Designing a nanobody against CutA

The site on the divalent-cation tolerance protein CutA from an Acidobacteriota bacterium posed a problem of mixed chemistry. Its largely helical surface was crowded with carboxylates, yet among them lay an arginine, a tryptophan and a leucine. A binder had to accommodate both charges and cover the nonpolar groups without stranding polar ones away from water.

Target sequence: MTDNASDKKIVFTTSGTKEEAEDIAWALVERKLAACVNIVALTSIFRWKNEIESSPEFLLIIKTTAAAFERVRDAIKELNSYEMPECIQLPIEAGSEVYLKWIAESVE

Starting nanobody: QVQLVESGGALVQPGGSLRLSCAASGFLSDAELIRWYRQAPGKEREWVAGMNPRRDRISYEDSVKGRFTISRDDARNTVYLQMNSLKPEDTAVYYCNVYTDRAYWGQGTQVTVSS

The two are predicted to dock like this:
């Protein structure tokens, strides 16, 4: 066990449409794989096949647990139409105890 | 296990209509999401239309609204995409997708809109 480990996590993924982003968010929360998913419209600038692309997209900020991460990752792969969907996990260094407890209670 | 087979793709002139079918080997009544995607050569798959039966939601990508209609026939275990007023930019391989606790994809059917 590391001193900096947290069993609550933030996971990022990105979808090309609001409708797909909402489908992913609803599925994750309904299946108790996430306590909350925020959806944020953004512009992505990235290199793709040796070209730099600029695209409107939607970022999903997923509040979940370390124990659920692999199931969240697998659900994203199934729900997101991208061949290589973004799926990265960030640690939560600290948070209010009530909020962190709520995350744990909302995820199975 | 669900298998999906799309059919109905064809070569059609601009302004024409096609109806795509997606026959499922499993029960569509278990589906959480029923979706149509399309993919032009060299591009990512693009979401086109979808339904979420539990939330009574049917939605469409902006460029196809008013021209395309998604529907289903539970008795025949089949999903449809009615495509009207077709344009050259609708040219793509069309895939149906069903999500239960996992995603199932068909093999695709080619739609070509060309004069």
């Amino acid at each position: 066990m590391t001193d900096n480990a947290s069993d609550k996590k933030i996971v990022f993924t990105t979808s090309g449409t609001k409708e797909e982003a909402e489908d992913i968010a609803w599925a994750l929360v309904e299946r108790k794989l996430a306590a909350c998913v925020n959806i944020v419209a953004l512009t992505s600038i990235f290199r793709w096949k040796n070209e730099i692309e600029s695209s409107p997209e939607f970022l999903l900020i997923i509040k979940t647990t370390a124990a659920a991460f692999e199931r969240v990752r697998d659900a994203i792969k199934e729900l997101n139409s991208y061949e290589m969907p973004e799926c990265i996990q960030l640690p939560i260094e600290a948070g209010s105890e009530v909020y962190l407890k709520w995350i744990a209670e909302s995820v199975e | 296990q669900v298998q999906l087979v799309e059919s109905g793709g064809a070569l059609v002139q601009p302004g024409g209509s096609l109806r795509l079918s997606c026959a499922a080997s499993g029960f569509l009544s278990d589906a959480e999401l029923i979706r149509w995607y399309r993919q032009a050569p060299g591009k990512e798959r693009e979401w086109v239309a979808g339904m979420n039966p539990r939330r009574d939601r049917i939605s469409y990508e902006d460029s196809v609204k008013g021209r395309f209609t998604i529907s289903r026939d539970d008795a025949r275990n089949t999903v449809y995409l009615q495509m009207n007023s077709l344009k050259p930019e609708d040219t793509a391989v069309y895939y149906c997708n069903v999500y239960t606790d996992r995603a199932y994809w068909g093999q695709g059917t080619q739609v070509t809109v060309s004069s």

No binding was measured, and every structure and outcome here came from computational prediction. Residues are numbered sequentially along each chain, not by an antibody scheme. Each step made replacements in the best design so far and was compared with it.

The first step combined R35H and R55Y. The binder's Arg35, in CDR1, had hydrogen-bonded to the backbone of target Leu79, while its Arg55, in CDR2, lay against target Trp26 and formed a salt bridge with Glu30. The variant was far inferior by the score and had no reliable pose. Losing two positive charges at an acidic site may have been the cause.

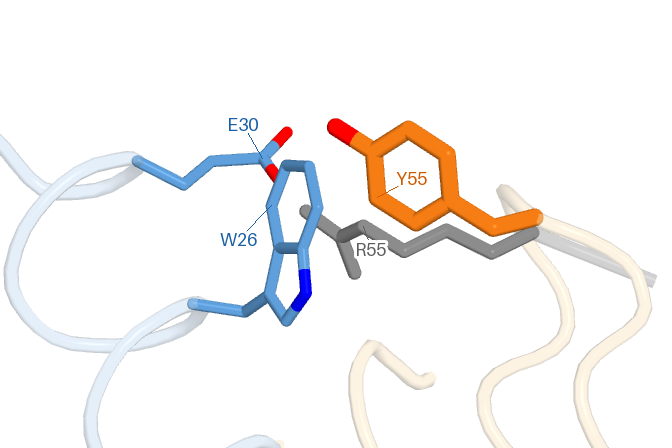
R55Y beside target Trp26 and Glu30, with the old side chain gray, the new one orange and target residues blue. The close-ups each come from a single predicted structure, whose polar contacts are dashed; the text goes by what most predictions agree on, which may be fewer bonds.

T100Y and A103K came next, in CDR3, where the old residues made backbone hydrogen bonds to target Arg31 and Glu78, respectively. The score fell sharply, and the model could not place the binder with confidence. Larger side chains may have disturbed this close backbone approach.

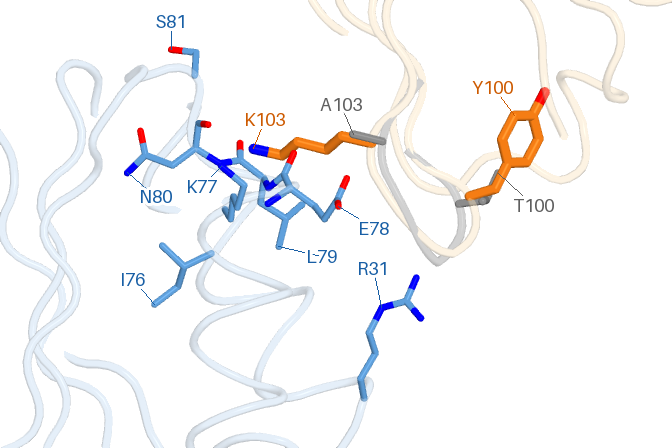
A103K and T100Y laid onto the earlier pose, near target Arg31 and residues Ile76 to Ser81.

L33F and R55I altered the CDR1 leucine resting on target Asp23 and the arginine beside target Trp26 and Glu30. This pair was inferior by the score. Its pose was uncertain, and neither replacement could be blamed individually.

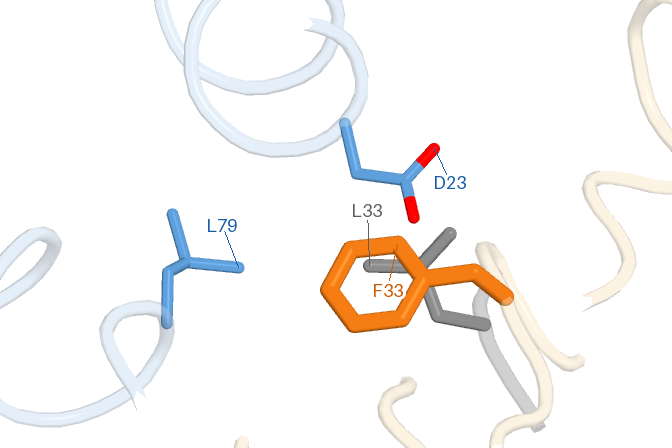
L33F with target Asp23 and Leu79.

D101T replaced a CDR3 aspartate that only grazed target Arg31. The score was essentially unchanged, and the replacement was not kept. Threonine made equally little contact, suggesting that the charge had contributed little.

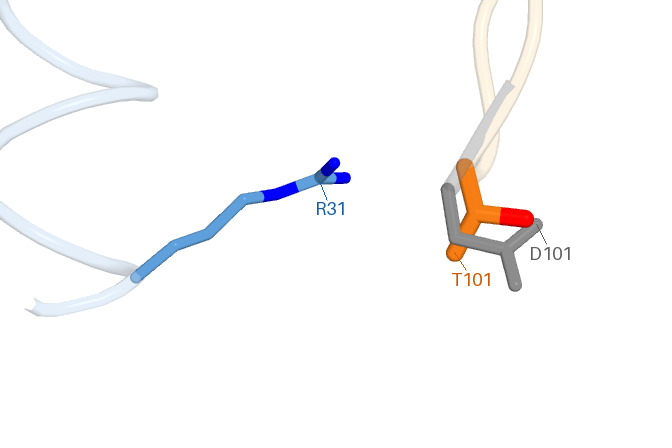
D101T with target Arg31.

The following step paired R57K, at a CDR2 arginine salt-bridged to target Asp23, with D101I at the fringe of target Arg31. It proved far inferior by the score, with no dependable pose. Lysine kept the charge but may have lacked arginine's hydrogen-bonding geometry, or isoleucine may have unsettled CDR3.

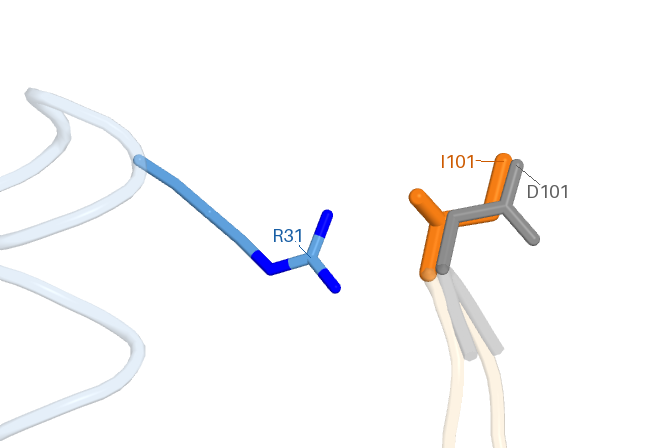
D101I laid onto the earlier pose, beside target Arg31.

L33K and R35L changed the CDR1 residues touching target Asp23 and the Leu79 backbone. By the score, the result was greatly inferior. No convincing complex emerged, perhaps because leucine could not supply arginine's hydrogen bond, even with a positive charge added nearby.

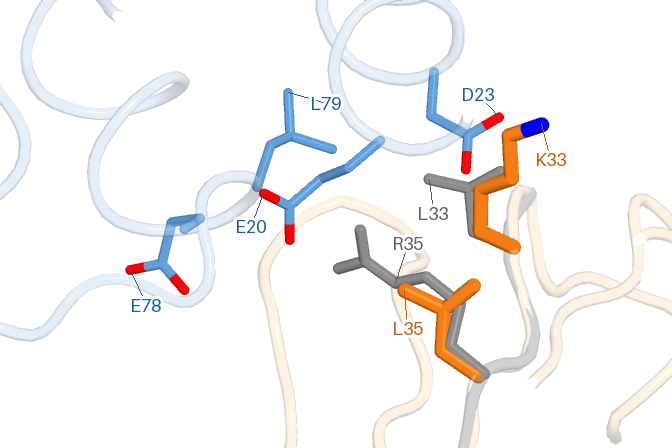
L33K and R35L laid onto the earlier pose, among target Glu20, Asp23, Glu78 and Leu79.

R55G removed the side chain facing target Trp26 and Glu30. It came with Y99L, at a CDR3 tyrosine that hydrogen-bonded to target Arg31 and lay against Arg31, Glu78 and Leu79. The variant ranked far below the starting design and had no settled pose. Trimming two large contact residues probably cost too much surface.

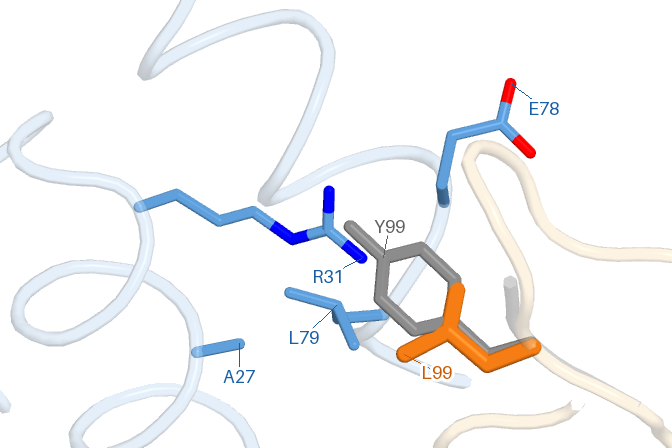
Y99L laid onto the earlier pose, near target Ala27, Arg31, Glu78 and Leu79.

Y99L was then combined with D101Q and A103I, changing three CDR3 residues along target Arg31, Glu78 and Leu79. The score marked this as far inferior. The binder's placement was unreliable, and loss of the tyrosine was one possible cause among three.

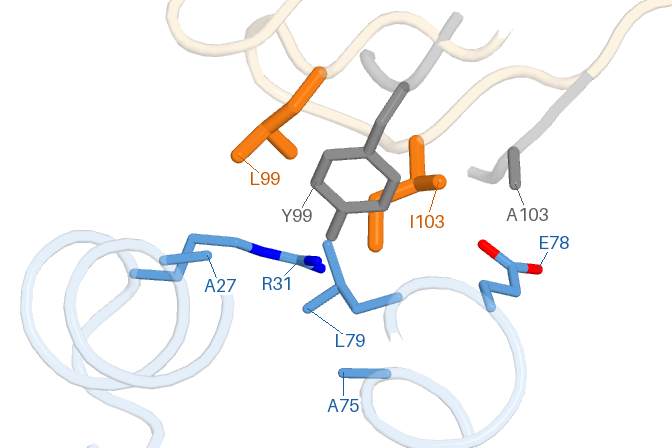
Y99L and A103I with target Ala27, Arg31, Ala75, Glu78 and Leu79.

E32I replaced a CDR1 glutamate that formed a salt bridge with target Arg31 but sat near the like charge of Glu30. Alongside it, Y99M replaced the tyrosine on that same arginine. A much inferior score followed, without a trustworthy pose. Both side-chain polar bonds to target Arg31 had been removed at once, which may explain it.

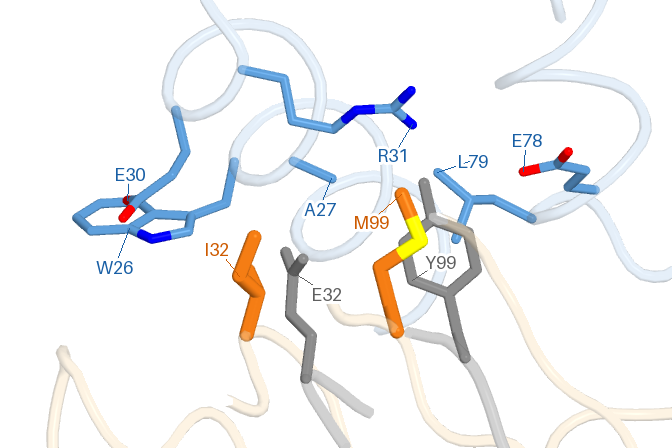
Y99M and E32I with target Trp26, Ala27, Glu30, Arg31, Glu78 and Leu79.

L33Y was tested alone, at the leucine against target Asp23. It was far inferior by the score and left the pose undetermined. Together with the phenylalanine variant, this suggested too little room for an aromatic ring.

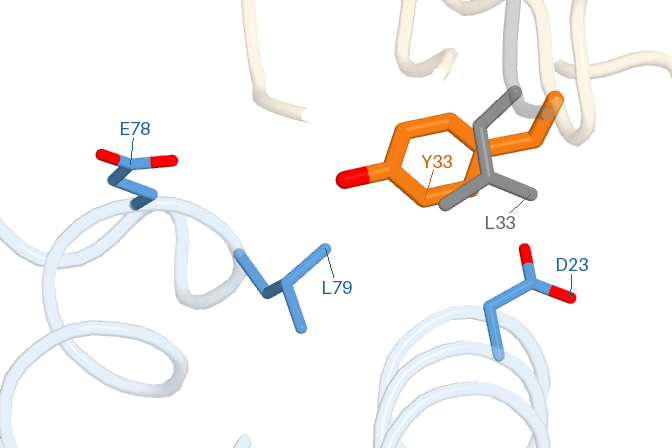
L33Y with target Asp23, Glu78 and Leu79.

R54K changed a CDR2 arginine that had no consistent contact with the target. The score stayed about level, and the starting design was retained. Lysine also made no lasting contact, as might be expected of a conservative exchange outside the interface.

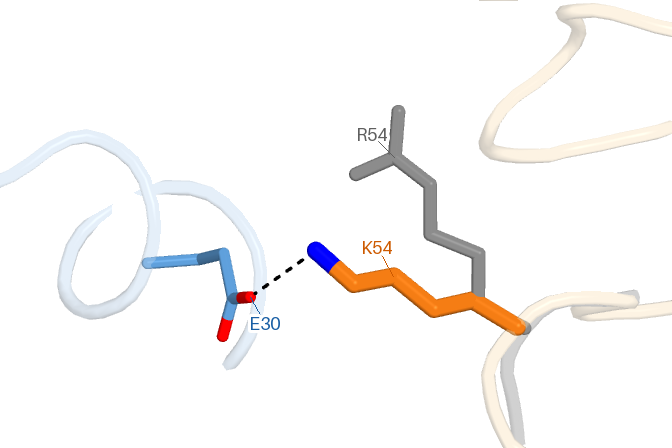
R54K with target Glu30.

E32F and T100V altered two neighbors of target Arg31, one salt-bridged to it and the other bonded through its backbone. The pair scored as greatly inferior and could not be positioned reliably. Either the ring's bulk or the loss of threonine's hydroxyl might have mattered.

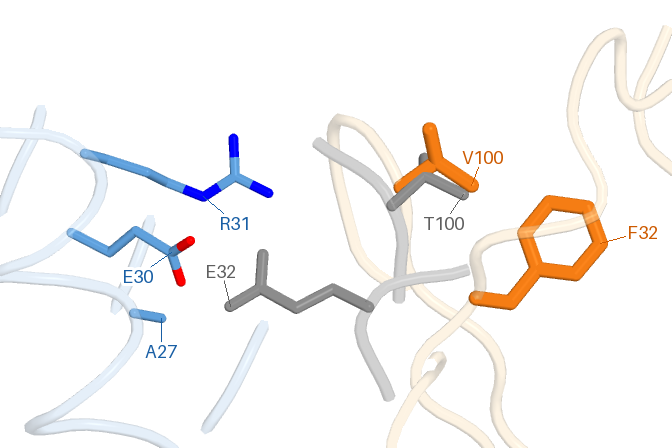
E32F and T100V laid onto the earlier pose, near target Ala27, Glu30 and Arg31.

L33Y, R35K and Y99F together changed contacts with target Asp23, the Leu79 backbone and Arg31. Again the score was far inferior and the pose doubtful. L33Y had done similar damage alone, so little could be learned about the other two.

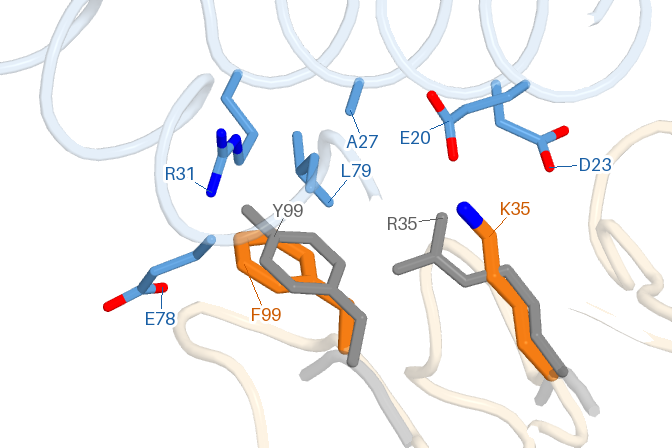
Y99F and R35K with target Glu20, Asp23, Ala27, Arg31, Glu78 and Leu79.

R54K, at the position without steady contact, was next paired with S59R, at a CDR2 serine that just brushed target Glu19. This variant was superior by the score and became the best design so far. The binder's Arg59 formed salt bridges with target Glu22 and Asp23 and hydrogen-bonded to the Glu19 backbone. Its Arg35 and Trp47 also gained polar bonds to target Asp23. Since R54K alone had been neutral, the gain probably came from Arg59, long enough to reach the acidic cluster and able to bond to several oxygens.

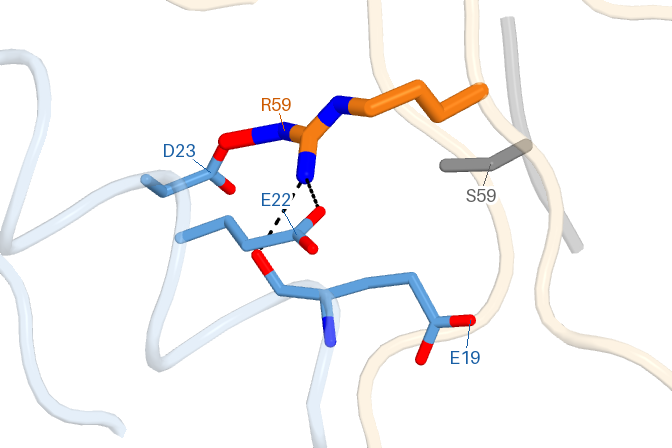
S59R with target Glu19, Glu22 and Asp23.

E32I, at the glutamate beside target Glu30 and Arg31, was then tried with R59S, at the arginine in the acidic cluster. The score judged this inferior, and both were discarded. The binder's Ile32 settled against target Ala27, Glu30 and Arg31, but its Ser59 merely touched Glu19, and its Arg35 lost the bridge to Asp23. The weakened charge network probably outweighed any benefit from isoleucine.

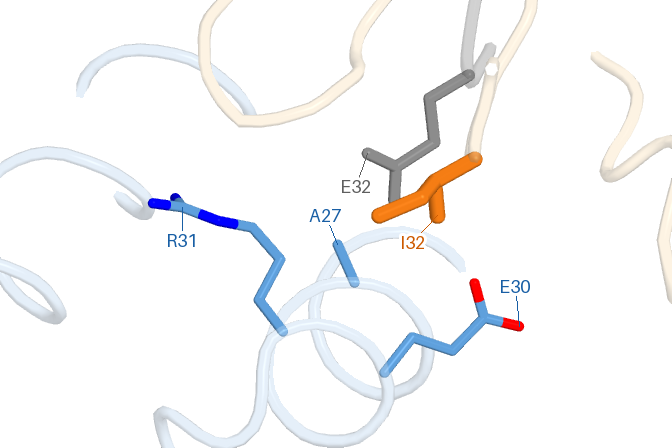
E32I with target Ala27, Glu30 and Arg31.

E32L changed the same glutamate, accompanied by D101T and R102K at CDR3 residues that scarcely reached target Arg31 and Glu78, respectively. The combination was superior by the score, and all three were carried forward. The binder's Leu32 lay against target Glu30 and Arg31, and its Thr101 against Arg31, although its Thr100 lost the backbone bond there. Lys102 remained at the binder's margin. Relief of repulsion from target Glu30 was a plausible reason, but no variant isolated E32L.

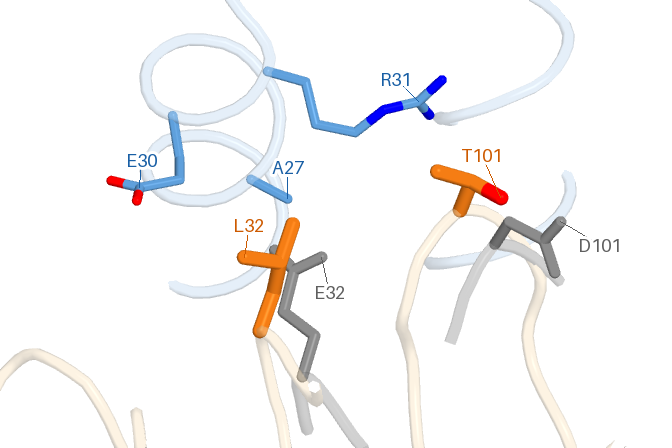
E32L and D101T with target Ala27, Glu30 and Arg31.

L32W enlarged the leucine now lying on target Glu30 and Arg31. It was far inferior by the score and was dropped. Tryptophan touched the same two residues, but the binder's Tyr99 lost its packing against target Ala27 and Arg31. The bulky ring seemed to have displaced a more useful contact.

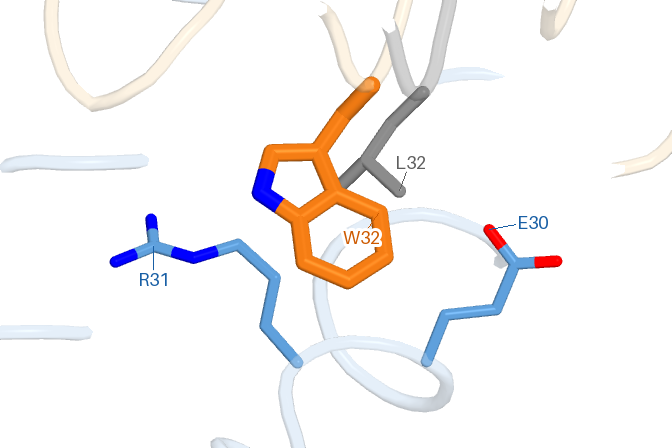
L32W with target Glu30 and Arg31.

R55L replaced the arginine that lay on target Trp26 and paired with Glu30. The score rated it superior, and it was kept. Leucine gave up the salt bridge but stayed on the tryptophan, which the binder's Leu32 and Leu33 now touched too. A nonpolar cluster around the indole probably more than repaid the loss. Earlier replacements at this position had all come with other changes and in the starting design, so they had not shown that arginine was required.

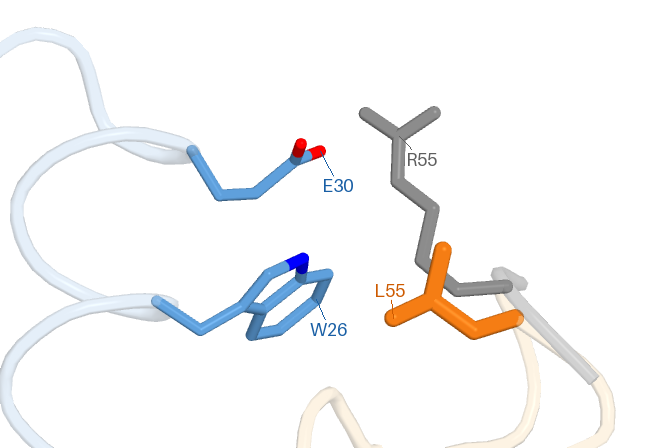
R55L with target Trp26 and Glu30.

That design was the overall best, carrying E32L, R54K, R55L, S59R, D101T and R102K. It was far superior to the start by the score, with a confidently predicted interface in which the binder's Lys54 now paired with target Glu30.

Final nanobody: QVQLVESGGALVQPGGSLRLSCAASGFLSDALLIRWYRQAPGKEREWVAGMNPKLDRIRYEDSVKGRFTISRDDARNTVYLQMNSLKPEDTAVYYCNVYTTKAYWGQGTQVTVSS

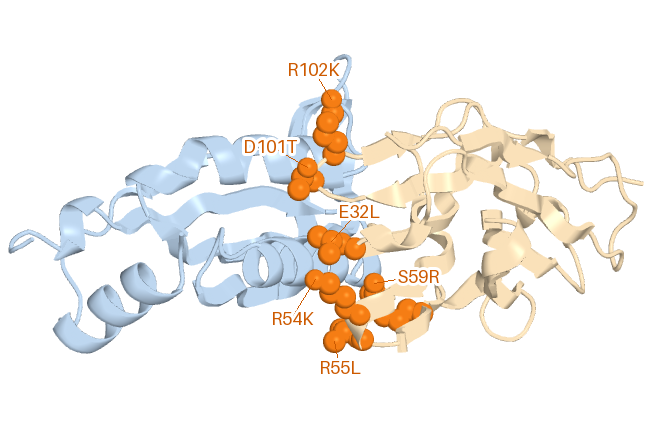
The final complex, with the target pale blue, the binder pale orange and side chains that differ from the start as orange spheres.

The predictions favored matching each part of this site separately. The target's acidic cluster of Glu19, Glu22 and Asp23 suited arginines at binder positions 35 and 59, supported by the framework's Trp47, with its Tyr37 bonding to target Glu20. Target Trp26 suited medium-sized aliphatic side chains, here leucines at binder positions 32, 33 and 55. Target Arg31, Glu78 and Leu79 were met by the binder's Tyr99 and a small Ala103, although neither position was varied alone. The predictions argued against aromatic bulk at binder positions 32 and 33 and against giving up Arg59, and more tentatively against a carboxylate facing target Glu30 or changes to the binder's Arg35 and Tyr99.